The target is the 16S rRNA (guanine(966)-N(2))-methyltransferase RsmD from Ichthyocystis.

Target sequence: MGRLVIHGGRWRSRAISFIDDTSVRPTPVRLRETLFNWLGQDLSGLQCLDLFAGSGILAFEALSRGAAGAAFVDNDPRAIIGVHRAVVDLQTENNTKIFRRDATSFLRSFKDSSLHYDIVFLDPPFGMDSLLLDSILLLEKKLIFGSVVYVESPISVCLSNVWHLLKRKKVASVFGSLWRLGCRG

Starting minibinder: MRRYRLRYEFDPADREYVERKLRGASDFLDFRVRPNGPSSVTLIFESREDYDIAVLLLEFMSLRR

Modelled complex:
Amino acid sequence: MGRLVIHGGRWRSRAISFIDDTSVRPTPVRLRETLFNWLGQDLSGLQCLDLFAGSGILAFEALSRGAAGAAFVDNDPRAIIGVHRAVVDLQTENNTKIFRRDATSFLRSFKDSSLHYDIVFLDPPFGMDSLLLDSILLLEKKLIFGSVVYVESPISVCLSNVWHLLKRKKVASVFGSLWRLGCRG
Amino acid sequence: MRRYRLRYEFDPADREYVERKLRGASDFLDFRVRPNGPSSVTLIFESREDYDIAVLLLEFMSLRR
Repeated sequence: MGRLVIHGGRWRSRAISFIDDTSVRPTPVRLRETLFNWLGQDLSGLQCLDLFAGSGILAFEALSRGAAGAAFVDNDPRAIIGVHRAVVDLQTENNTKIFRRDATSFLRSFKDSSLHYDIVFLDPPFGMDSLLLDSILLLEKKLIFGSVVYVESPISVCLSNVWHLLKRKKVASVFGSLWRLGCRG
Repeated sequence: MRRYRLRYEFDPADREYVERKLRGASDFLDFRVRPNGPSSVTLIFESREDYDIAVLLLEFMSLRR
């Protein structure tokens, strides 16, 4: 059993547990700190999607900082079990949803421009470049304009011109970048 | 039709926690709950995969922290 600590908001210093015999790769602590400095300390009213949830730490951090709700998507039962325990332990069932599904299958189930999330965390397993690309292309079609997407990757990604790069940072061997979907339809 | 039954005994003091656990689990597992008594239920699955996940879930959530 692994543990991750929430860094800010109402659950600061609370630990969430996860099954650490999975291939879950936690976001580097420094990069998670940087991400939430970019997003801000008060995320009130925002809806978040953790598209490759793993431990769920990014969405839990957002909820701790006041996000109105979060959805967790992962196809690994061990990740889903861990996220479920954390949701129950933090008593956040009323504003969270858990989907045991493939990220691309989840995204394909929405009509174009109908996916209403303000912040999307896109952190697929490293070495799955086609999954990352497919997810970005689906988000481009499905997500409402003006939404922000965080991408975590071992390489510096370059997205199409409908995405506006807001921030980028490398920590150790990991790039984190924040993008806004910019075209109005 | 094959069914998989999981008998789950729990501390009566944990009833509320168990109810929240099972209610939330129904979002990602397909099962029915049959009460056996005040601190005992049987979970009934149509899928072996969902049964195996439920066994792991109950074991993991019993690790108190």

Every structure here is computed, and every effect comes from comparing predicted interfaces rather than from measurement.

## Round 1: position 28

The first mutation is F to I at position 28, in the binder's first helix. F28 rests against the target's I80, H84 and I98, and its backbone hydrogen bonds to target R100.

The mutation is predicted to compromise affinity severely, and the binder no longer has a reliable placement. Isoleucine is still hydrophobic, but it probably cannot cover this patch as a broad, flat ring does.

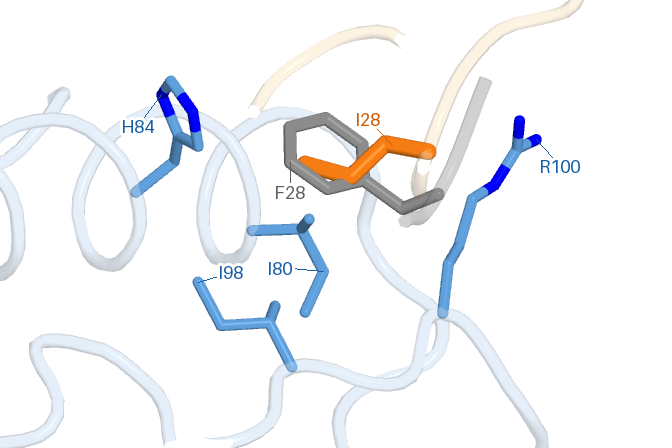
F to I at position 28, with the old side chain in gray, the new one in orange, and target I80, H84, I98 and R100 in blue. Here and below, any dashes link polar atoms that lie close in one sampled model; a bond that most other predictions lack is treated as absent in the text.

## Round 2: position 24

Next is G to D at position 24, in the same helix. The glycine only grazes the target's H84.

The predicted binding verdict is strongly unfavorable, with no convincing model of the complex. Glycine may be useful because it takes up so little room, letting the helix lie close to the target.

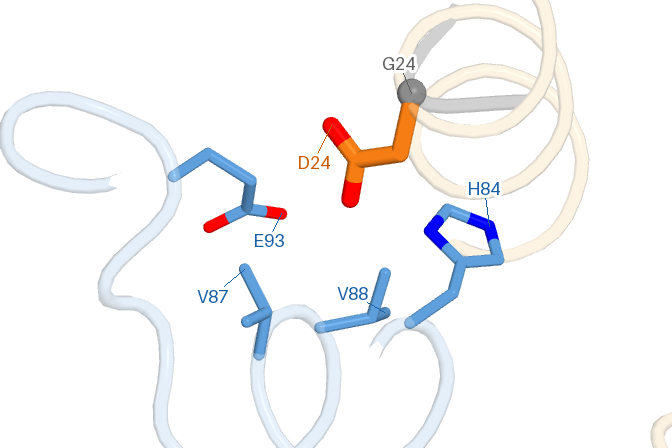
G to D at position 24, overlaid on the earlier pose near target H84, V87, V88 and E93.

## Round 3: position 49

In the binder's second helix, E49 forms a salt bridge with the target's R100. The mutation is E to K at position 49.

This variant shows a large loss in predicted affinity, and its position on the target becomes uncertain. The likely cause is that an attraction to the arginine becomes a repulsion.

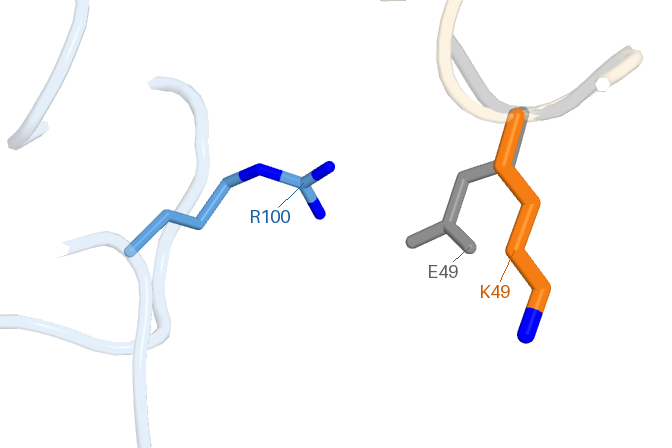
E to K at position 49, overlaid on the earlier pose beside target R100.

## Round 4: position 57

Now comes L to I at position 57, where the second helix meets the target's I81 and H84.

Predicted binding heads sharply downward, and no dependable pose emerges. Isoleucine has the same atoms as leucine but branches nearer the backbone, which may fit this spot poorly and suits a helix less well.

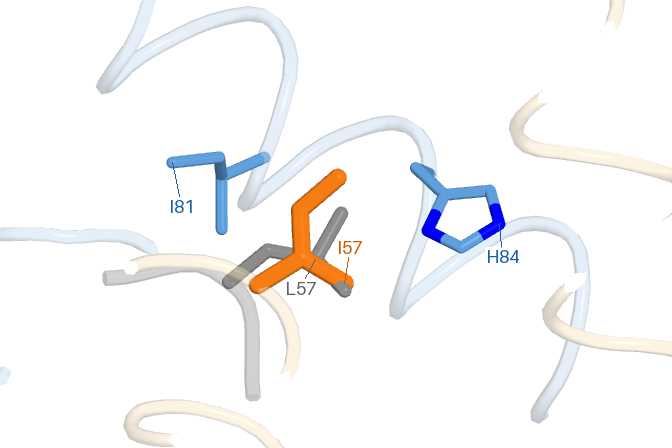
L to I at position 57, with target I81 and H84.

## Round 5: position 64

This round tries R to P at position 64, in the binder's tail. R64 just brushes the target's R85.

The mutation boosts predicted affinity and is carried forward in the best design so far. The backbone of P64 hydrogen bonds to R85. Next door, binder R65 gains a backbone hydrogen bond to target R3, along with packing and a salt bridge to target D89. Proline may stiffen the tail in a useful shape, and it also removes a positive charge near R85.

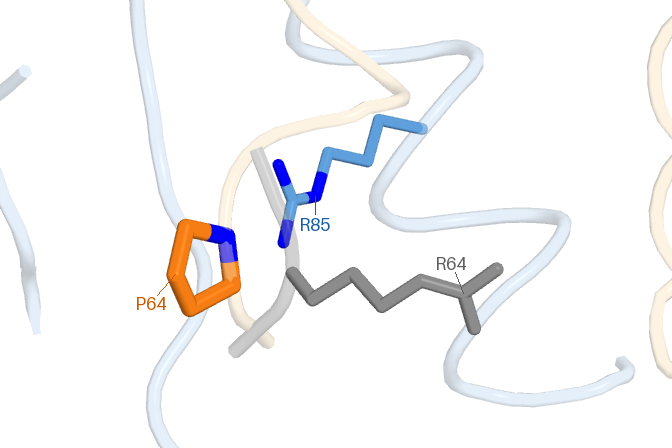
R to P at position 64, with target R85.

## Round 6: position 17

In the first helix, Y17 leans on the target's V88 and hydrogen bonds to D89. It changes from Y to T at position 17.

The computed verdict on binding is heavily unfavorable. T17 makes no lasting contact with the target, although binder K21 now touches V88. Threonine keeps a hydroxyl, but seems too short to deliver it to D89.

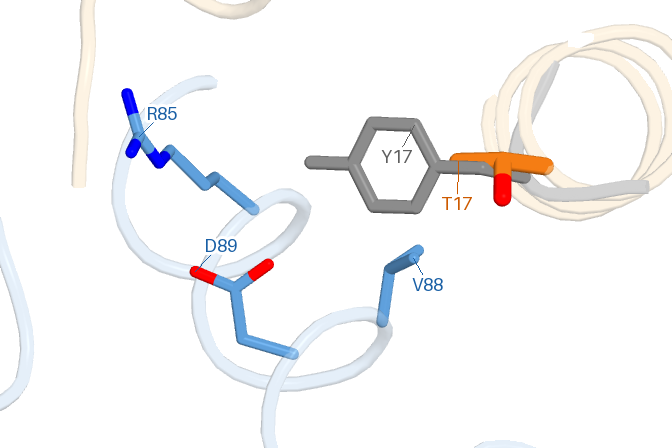
Y to T at position 17, with target R85, V88 and D89.

## Round 7: position 57

Here the mutation is L to M at position 57, the leucine that sits against target I81 and H84.

The result is a gain in predicted affinity, and M57 joins P64 in the best design so far. Methionine touches the same two residues, while binder F28 loses contact with target I98, so the contacts alone do not explain the gain. A flexible, unbranched hydrophobic chain may simply settle in more comfortably.

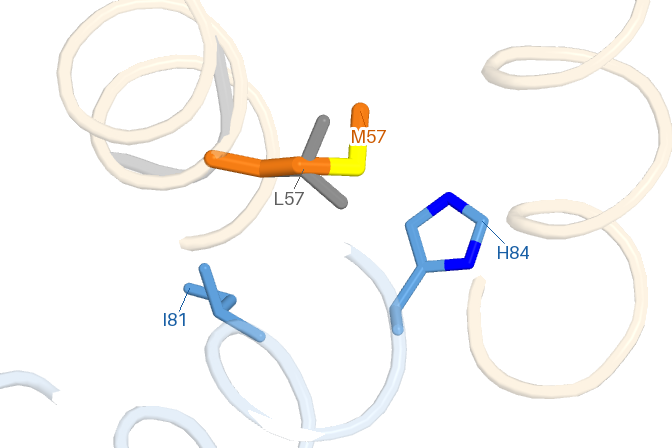
L to M at position 57, with target I81 and H84.

## Round 8: position 53

I53, in the second helix, nestles against the target's P77, I81 and R100. The mutation is I to F at position 53.

Predicted binding moves downward. F53 keeps those partners and adds target I80. Binder F28 regains I98 but loses its backbone hydrogen bond to R100. The bulkier ring may be nudging its neighbor out of place, so touching more of the target need not help.

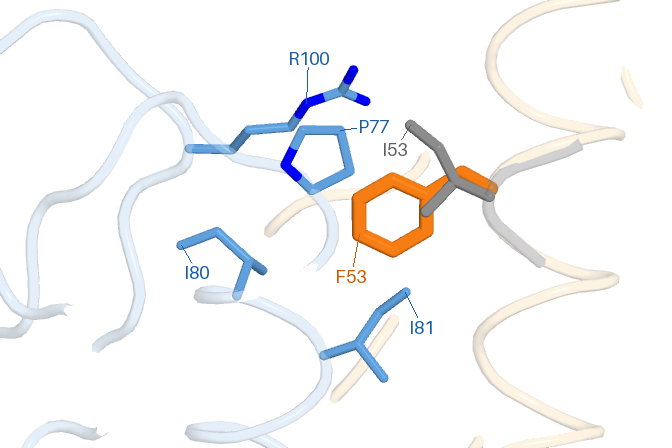
I to F at position 53, with target P77, I80, I81 and R100.

## Round 9: position 61

Farther along that helix comes M to F at position 61. The methionine lies across the target's H84, R85 and V88.

The mutation leaves predicted affinity about where it was, so M61 stays. F61 reaches the same residues, suggesting that a ring can stand in for the long chain here.

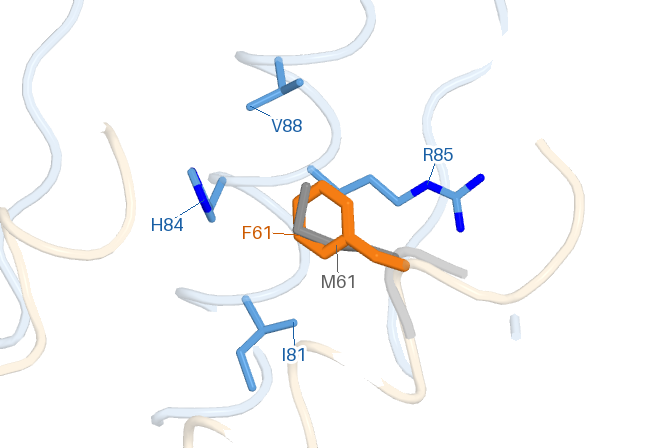
M to F at position 61, with target I81, H84, R85 and V88.

## Round 10: position 57

This time it is M to K at position 57, replacing the methionine that contacts target I81 and H84.

The predicted verdict is decidedly unfavorable, and the binder finds no trustworthy pose. Lysine is also long and unbranched, but burying its charge against I81 is probably costly.

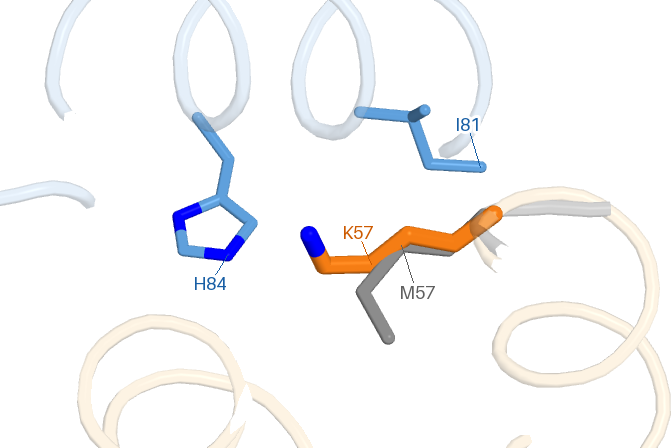
M to K at position 57, overlaid on the earlier pose with target I81 and H84.

## Round 11: position 20

The mutation is R to Y at position 20, in the first helix. R20 lies against the target's V88, hydrogen bonds to its backbone, and forms a salt bridge with target E93.

The variant suffers a steep loss in predicted affinity. Y20 touches E93 and hydrogen bonds to it, but the salt bridge and both interactions with V88 are gone. A neutral ring apparently cannot replace arginine's charge and multiple hydrogen bond donors.

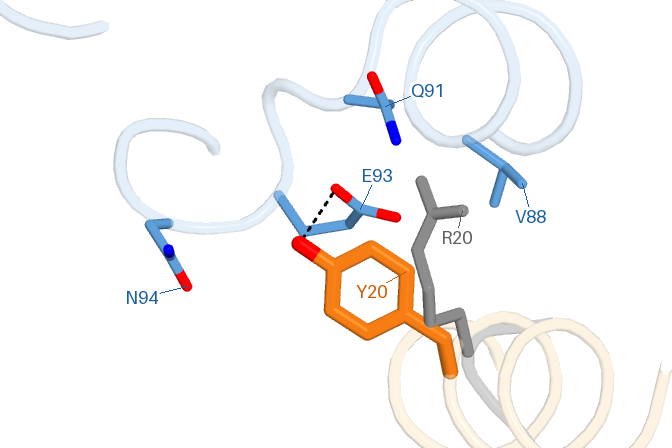
R to Y at position 20, with target V88, Q91, E93 and N94.

## Round 12: position 24

Next is G to E at position 24, the glycine that skims target H84.

Expected binding points steeply downward, with no credible arrangement of the complex. As with aspartate, crowding is a plausible cause. Both replacements are acidic, though, so size cannot be separated from charge.

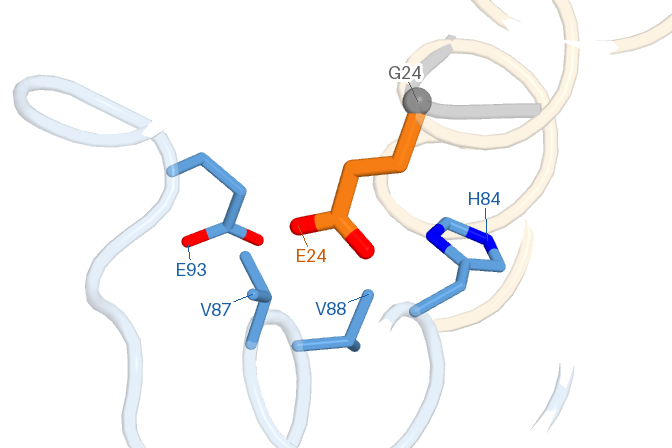
G to E at position 24, overlaid on the earlier pose near target H84, V87, V88 and E93.

## Round 13: position 61

Now the change is M to L at position 61, where methionine spans target H84, R85 and V88.

The mutation is predicted to weaken affinity greatly. L61 retains only R85. Binder M57 also loses H84, while binder F60 picks up target G82. Methionine and phenylalanine both extend farther than leucine, so reach seems to matter here.

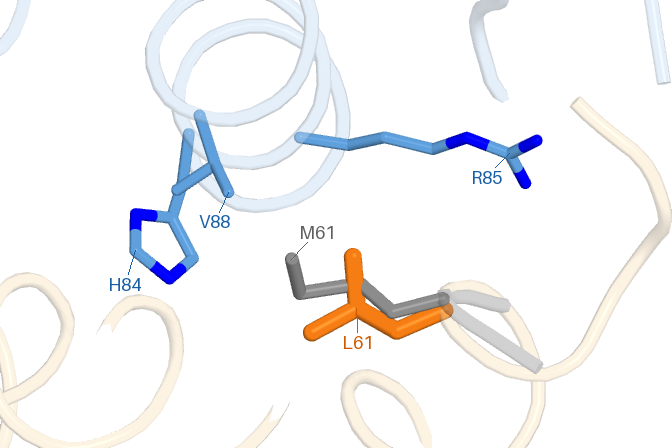
M to L at position 61, with target H84, R85 and V88.

## Round 14: position 49

This round makes E to R at position 49, the glutamate paired with the target's R100.

The modelled binding verdict is very unfavorable. R49 puts a positive charge close to R100, and binder P64 loses its hydrogen bond to target R85. Together with the lysine result, this points to charge repulsion.

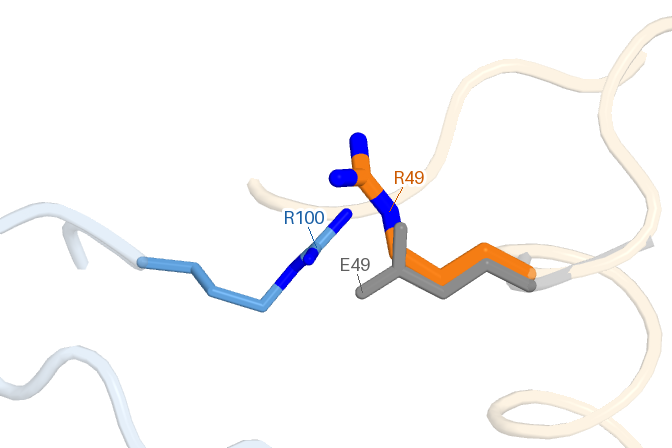
E to R at position 49, with target R100.

## Round 15: position 60

F60, in the second helix, is surrounded by the target's M1, S17, F18, I19, I81 and R85, and its backbone hydrogen bonds to R85. The mutation is F to R at position 60.

Predicted affinity takes a large loss. R60 keeps only the I19 contact and the backbone bond. Elsewhere, binder Y17, L56 and L63 lose their links to target D89, I19 and M1 respectively, although binder F28 regains I98. The ring probably anchors the binder in a largely nonpolar pocket that suits a charge poorly.

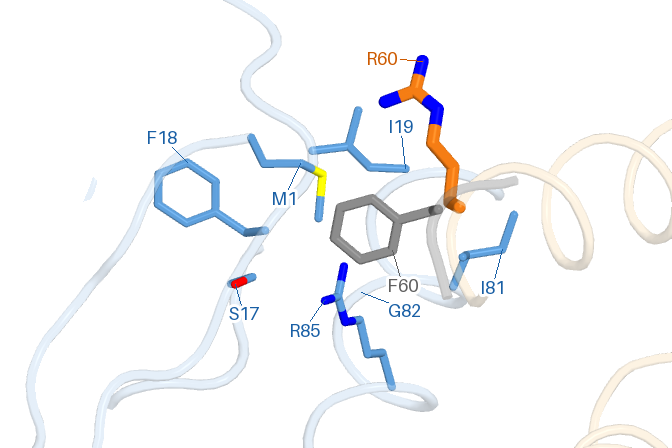
F to R at position 60, with target M1, S17, F18, I19, I81, G82 and R85.

## Round 16: position 56

A helical turn away, L56 sits against the target's I19 and I81. The mutation is L to S at position 56.

The predicted direction for binding is downward. S56 hardly reaches I81 and loses I19, while binder F28 touches target I98 again. A small polar side chain likely leaves both isoleucines poorly covered.

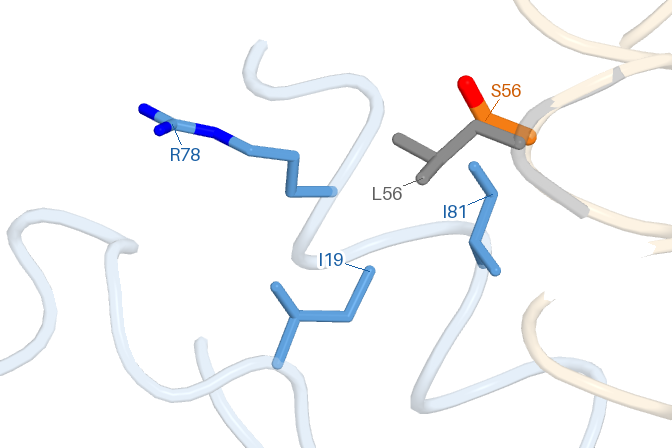
L to S at position 56, with target I19, R78 and I81.

## What the predictions favor

The best design overall carries R to P at position 64 and L to M at position 57. Its interface is modelled with confidence, and it is predicted to bind far better than the starting design.

Final sequence: MRRYRLRYEFDPADREYVERKLRGASDFLDFRVRPNGPSSVTLIFESREDYDIAVLMLEFMSLPR

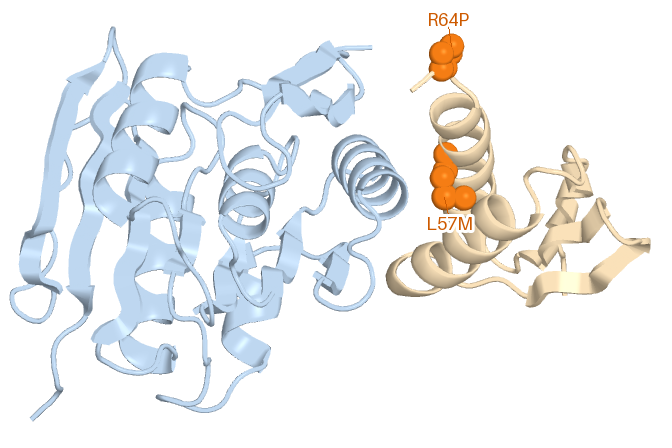
The final complex, with the target in pale blue, the binder in pale orange, and the changed side chains as orange spheres.

The predictions favor a hydrophobic core laid along the target helix that bears I80, I81, H84, R85 and V88. On the binder, that means aromatic rings at 28 and 60, leucine at 56, isoleucine rather than a bulky ring at 53, methionine at 57, and methionine or phenylalanine at 61. Glycine is preferred at 24, though only acids were tried against it.

Around that core, they favor matched polar partners: binder E49 and D50 facing target R100, binder R20 facing V88 and E93, and binder Y17 reaching D89. Proline at 64 appears to help the tail hold R85 and bring binder R65 to D89.

They disfavor charges in the core, positive residues at 49, and shorter side chains at 17, 56 and 61. Even swaps that look conservative, such as isoleucine at 57 or leucine at 61, carry a heavy predicted cost.